Nanobody designs against YggL

The target is the bacterial 50S ribosome-binding protein YggL: MLKTLEIHNKKKRLRKKLYLGEFAIYGFEFNCKVNTNTEEELDKFLDDIIDLVERRALVVAGGGEPENFDMFVCSSYRYGSVTEEDRNAFAKWLSNHSLVSEMTISELVDVNYGI

The starting nanobody, numbered sequentially rather than by an antibody scheme: QVQLVESGGGLVQPGGSLRLSCAASGSTLRSLRRGWYRQAPGKQRELVAHIRSDGSLYYADSVKGRFTISRDNAKNTVYLQMNSLKPEDTAVYYCNERSYGSSGGGTFFLFLFNSWGQGTQVTVSS

All structures and binding outcomes here come from computer prediction, not from experiment.

What happens with L110I and F113M, both in the binder's CDR3 loop? Leu110 rests against target Leu46 and Phe69, while Phe113 has no stable contact.

Result: The design is predicted to bind more tightly and becomes the running best. Ile110 meets target Leu42, Pro66 and Phe69 and forms a backbone hydrogen bond with Gly64. Met113 makes no lasting contact, so Ile110 is the likelier contributor.

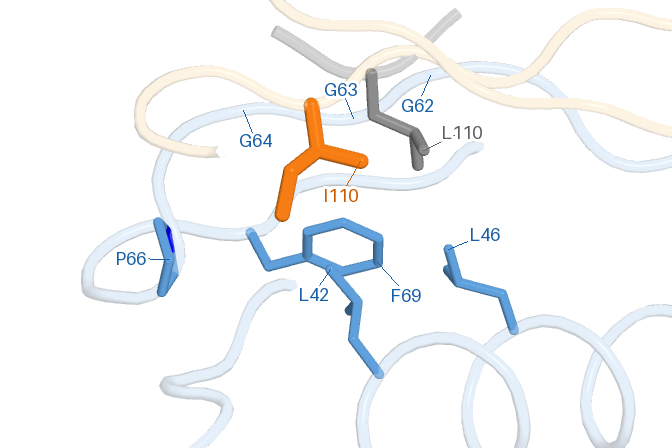
L110I near target Leu42, Leu46, Pro66 and Phe69, with the old side chain gray, the new one orange and target residues blue. The close-ups each come from a single predicted structure, whose polar contacts are dashed; the discussion ignores those that don't recur across predictions.

How do the CDR3 changes R98L and T107W fare? Binder Arg98 lies against target Ile50 and forms a salt bridge with Glu54. Thr107 has no regular partner.

Result: Predicted binding is weaker, and both changes are dropped. Trp107 reaches target Leu42. Leu98 keeps Ile50 but cannot pair with Glu54, which may explain the loss.

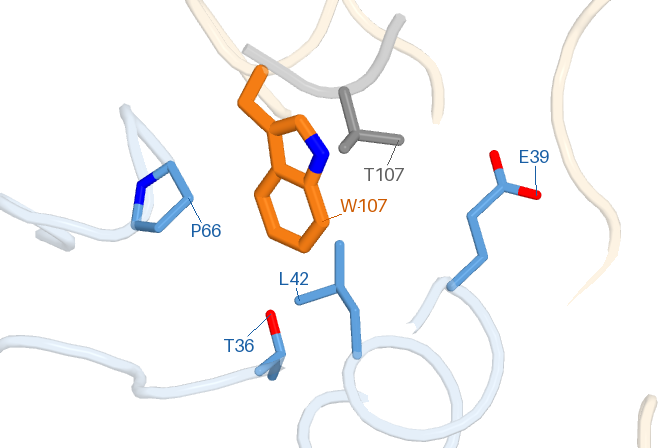
T107W with target Thr36, Glu39, Leu42 and Pro66.

What about L32I in CDR1, with T107S? Binder Leu32 touches target Asp43 and Leu46, and Thr107 is unengaged.

Result: Predicted binding is about the same, so the running best stands. Ile32 contacts target Leu46, Asp47 and Ile50, while Ser107 grazes Glu65. Both substitutes resemble the originals, probably why little changes.

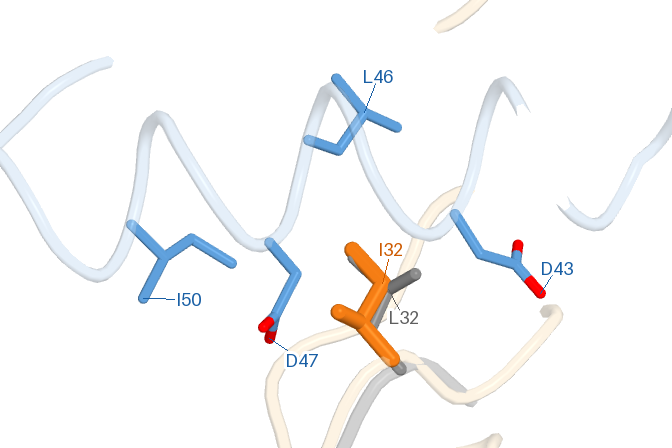
L32I with target Asp43, Leu46, Asp47 and Ile50.

What follows from R30P and R98K? Binder Arg30, in CDR1, forms salt bridges with target Glu39 and Asp43, and Arg98 contacts Ile50 and Glu54.

Result: This design is predicted to bind far more weakly and is discarded. Lys98 preserves the Glu54 salt bridge, but Pro30 holds on to nothing. Losing a positive charge beside the acidic target helix is the likely cause, though proline may also strain the loop.

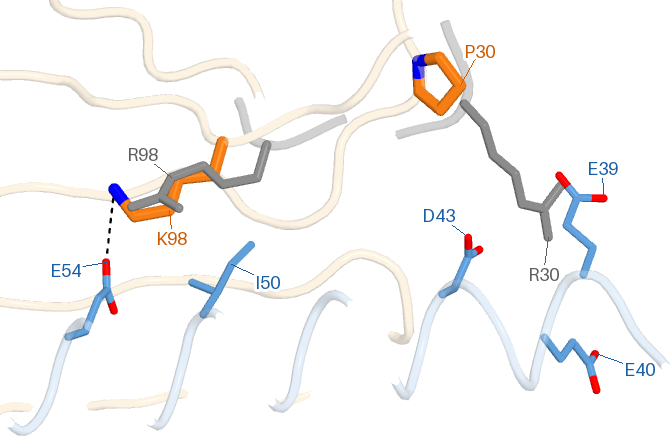
R30P and R98K with target Glu39, Asp43, Ile50 and Glu54.

How does CDR3 respond to Y100D and F109L? Binder Tyr100 covers target Leu42 and Leu46 and hydrogen bonds to Asp43. Phe109 lies against target Gly64.

Result: Much weaker binding is predicted, and neither change is kept. The modelled complex is too uncertain to assign contacts. Aspartate would plausibly leave the leucines uncovered and repel Asp43, but Leu109 may share the blame.

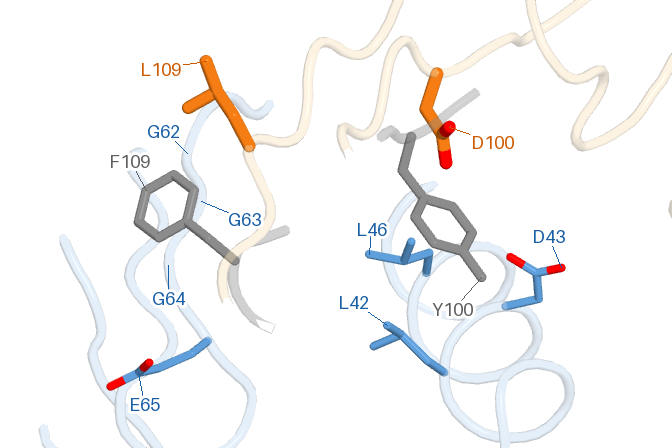
Y100D and F109L with target Leu42, Asp43, Leu46 and Gly62 to Glu65.

What do T107I and L112G do in CDR3? Binder Thr107 has no consistent contact. Leu112 touches target Leu46 and Met71 and forms a backbone hydrogen bond with Gly62.

Result: Predicted binding tightens, making this the running best. The binder shifts, and Ile107 meets target Leu42, Leu46 and Phe69, with a backbone bond to Gly64. Gly112 only brushes Leu58 and Val59, but binder Phe109 gains Leu46 and Val60. Removing the leucine may let the loop settle differently, although the two effects cannot be separated.

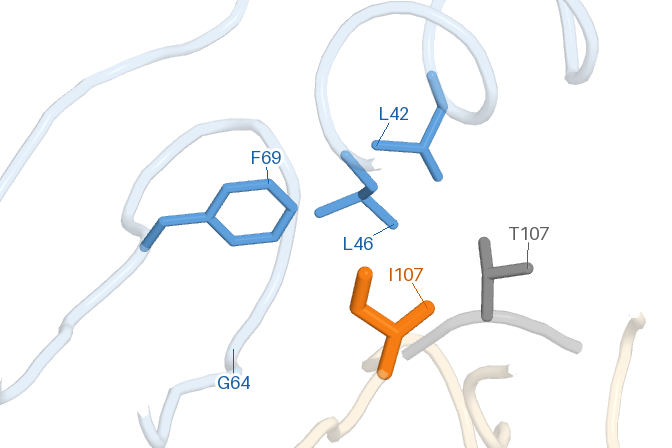
T107I with target Leu42, Leu46, Gly64 and Phe69, the old binder overlaid on the new pose.

What is the effect of Y100S and G112M? Binder Tyr100 contacts target Leu42, Asp43 and Leu46, while Gly112 skims Leu58 and Val59.

Result: The design is predicted to bind more weakly and is set aside. Ser100 keeps the Asp43 hydrogen bond but loses both leucines. Met112 reaches target Leu46, Ile50 and Met71, the binder moves, and Ile107 loses its backbone bond. The missing ring, the bulk at 112, or both could be responsible.

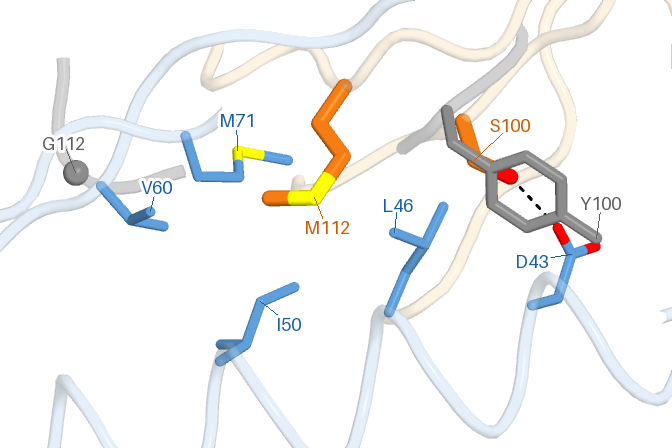
Y100S and G112M with target Asp43, Leu46, Ile50 and Met71, the old binder overlaid on the new pose.

How do G105Q and F111L fare in CDR3? Binder Gly105 grazes target Glu65. Phe111 sits against Leu46, Ile50 and Val60, and its backbone hydrogen bonds to Val60.

Result: Predicted binding weakens, leaving the running best unchanged. Gln105 finds no partner. Leu111 keeps the backbone bond and touches target Ile49 and Ile50, but binder Ile107 loses Leu42 and Leu46. Either the smaller side chain or the loss of a flexible glycine could loosen the loop.

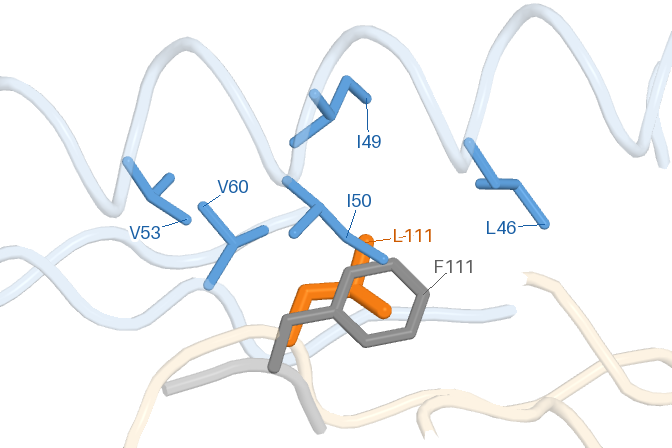
F111L with target Leu46, Ile49, Ile50, Val53 and Val60.

What about S53R in CDR2, with I107E? Binder Ser53 brushes target Asp43, while Ile107 contacts Leu42, Leu46, Phe69 and the Gly64 backbone.

Result: No clear difference in binding is predicted, and neither change is adopted. Arg53 also just brushes Asp43, and Glu107 skims target Gly64 to Pro66. The binder shifts and its Phe109 takes up Leu42, perhaps compensating for the isoleucine.

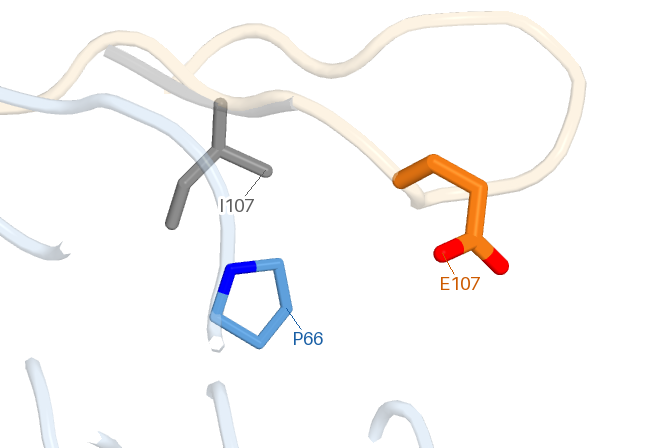
I107E with target Pro66, the old binder overlaid on the new pose.

What comes of I110F and F111W? Binder Ile110 now rests on target Ala61, and Phe111 on Leu46, Ile50 and Val60.

Result: The pair is predicted to bind more weakly and is not retained. Phe110 still touches Ala61. Trp111 keeps the backbone bond but trades the hydrophobic patch for target Val59, suggesting it is too large to fit between helix and strand.

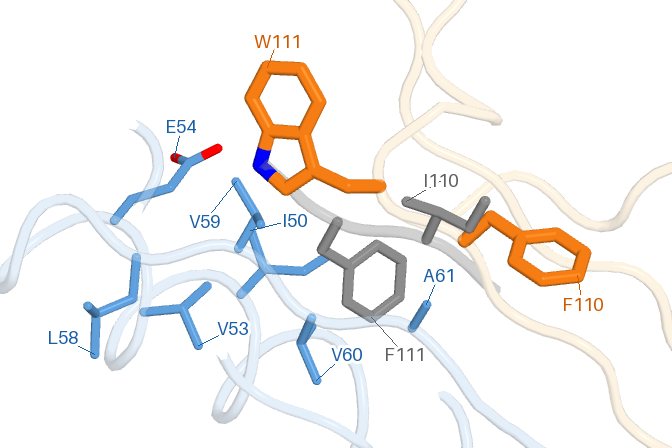
I110F and F111W with target Ile50, Val53, Glu54 and Leu58 to Ala61.

How do R30S and G105L compare? Binder Arg30 pairs with target Glu39 and Asp43, and Gly105 lightly touches Glu65.

Result: Predicted binding falls sharply, so the running best stays. Leu105 still only grazes Glu65, while Ser30 loses both salt bridges. A second large drop without Arg30 suggests that its charge matters, although both designs carry another change.

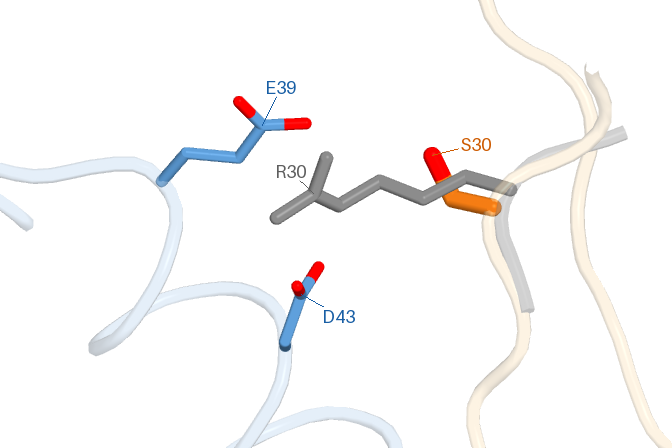
R30S with target Glu39 and Asp43.

What happens with L57T in CDR2 and R98Q? Binder Leu57 has no stable target contact, while Arg98 touches target Ile50 and pairs with Glu54.

Result: This design is predicted to bind more tightly and takes over as the running best. Gln98 keeps Ile50 and hydrogen bonds to Glu54, so a neutral polar partner appears sufficient there. Thr57 makes no steady contact either, and the contacts do not explain the gain.

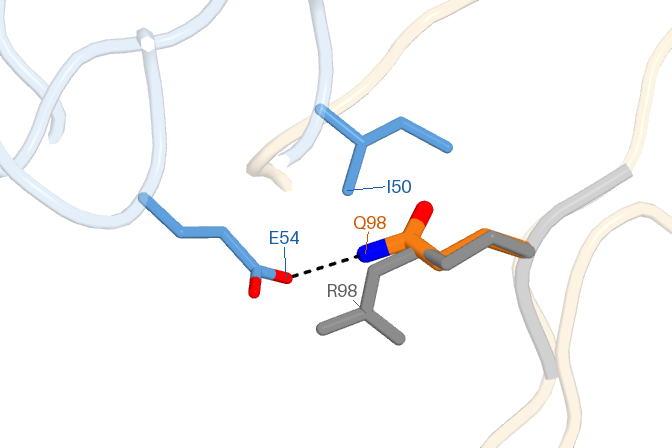
R98Q with target Ile50 and Glu54.

What do G106R and F111L do in CDR3? Binder Gly106 skims target Gly64 and Glu65, and Phe111 contacts Leu46, Ile50 and Val60.

Result: The design is predicted to bind about as tightly, and is not carried forward. Arg106 forms a salt bridge with Glu65. Leu111 keeps the phenylalanine's partners and adds target Ile49, while binder Ile107 loses Leu46. Gains and losses may cancel.

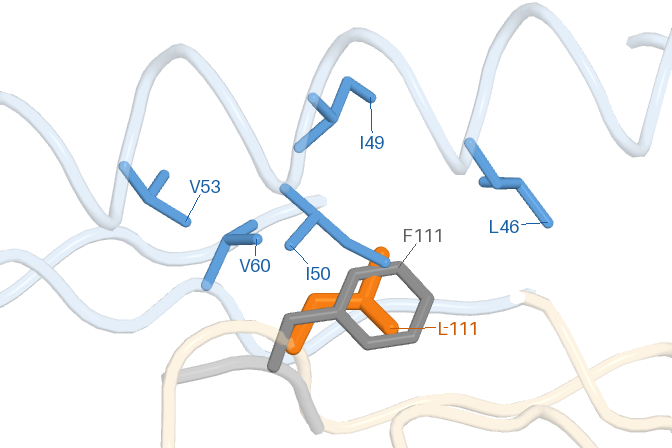
F111L with target Leu46, Ile49, Ile50, Val53 and Val60.

What if F111L comes with N114G? Binder Phe111 has the same partners, and Asn114, also in CDR3, has no lasting contact.

Result: Predicted binding is essentially unchanged, as is the running best. Leu111 touches target Leu46, Ile49 and Ile50 and keeps its backbone bond, while Gly114 stays unengaged. Leucine thus seems tolerated, hinting that G105Q contributes to the earlier loss.

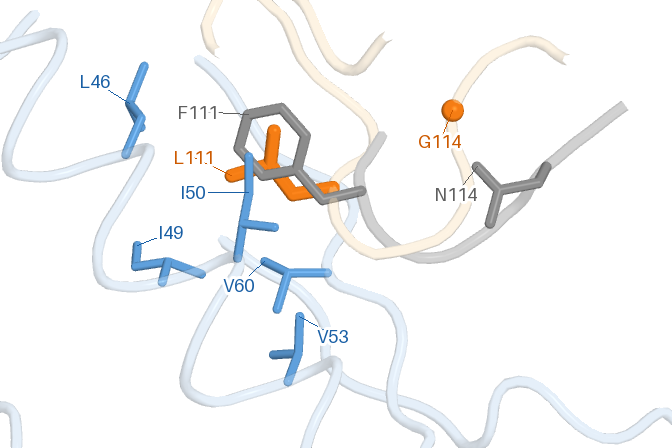
F111L and N114G with target Leu46, Ile49, Ile50, Val53 and Val60.

How do Y100I and F109H fare? Binder Tyr100 contacts target Leu42, Asp43 and Leu46. Phe109 lies against Leu46, Val60, Gly62 and Met71, with a backbone bond to Gly62.

Result: Binding is predicted to be far weaker, and both changes are dropped. The binder shifts, and Ile100 retains only Leu46. His109 moves to target Leu42, its backbone bonding to Gly64 instead. Isoleucine lacks tyrosine's hydroxyl, and polar histidine probably suits the hydrophobic patch poorly.

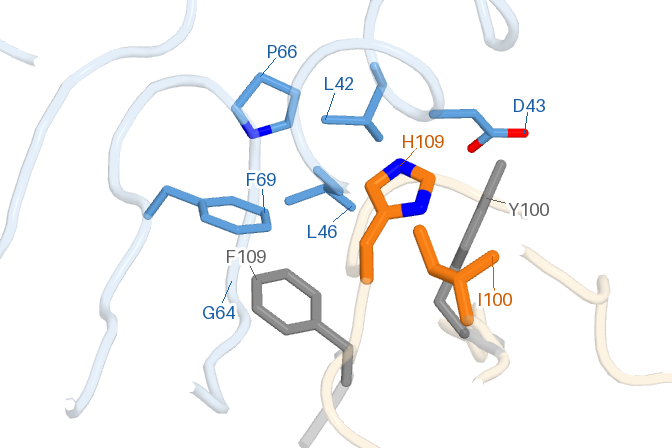
Y100I and F109H with target Leu42, Asp43, Leu46 and Gly64, the old binder overlaid on the new pose.

The best design overall carries L57T, R98Q, T107I, L110I, L112G and F113M. It is predicted to bind far more tightly than the start, with a confidently modelled interface.

Its sequence is: QVQLVESGGGLVQPGGSLRLSCAASGSTLRSLRRGWYRQAPGKQRELVAHIRSDGSTYYADSVKGRFTISRDNAKNTVYLQMNSLKPEDTAVYYCNEQSYGSSGGGIFFIFGMNSWGQGTQVTVSS

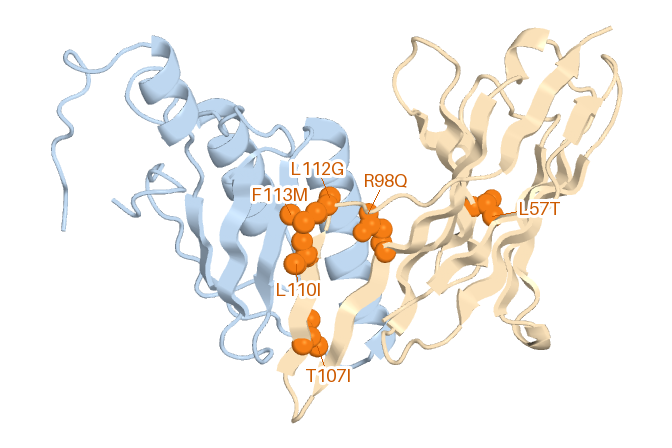
The whole final complex, with the target pale blue, the binder pale orange and side chains that differ from the start as orange spheres.

The predictions favor positive charge along the target's acidic helix. Binder Arg30 pairs with target Glu39 and Asp43, while Arg33 and Arg52, never varied, pair with Asp47 and Asp51. Target Glu54 takes a salt bridge from binder Arg33 and hydrogen bonds from Gln98 and framework Tyr37.

They also favor hydrophobic cover for target Leu42, Leu46, Ile50 and Val60, and backbone pairing along Val60 to Gly64. In the binder, that means tyrosine at 100, which also bonds to target Asp43, phenylalanine at 109, and phenylalanine or leucine at 111. Isoleucine at 107 with glycine at 112 works well, though 107 appears tolerant. Judging from paired changes, the predictions argue against replacing binder Arg30, Tyr100, Phe109 or Gly105, and against leucine at 98, tryptophan at 111 or renewed bulk at 112.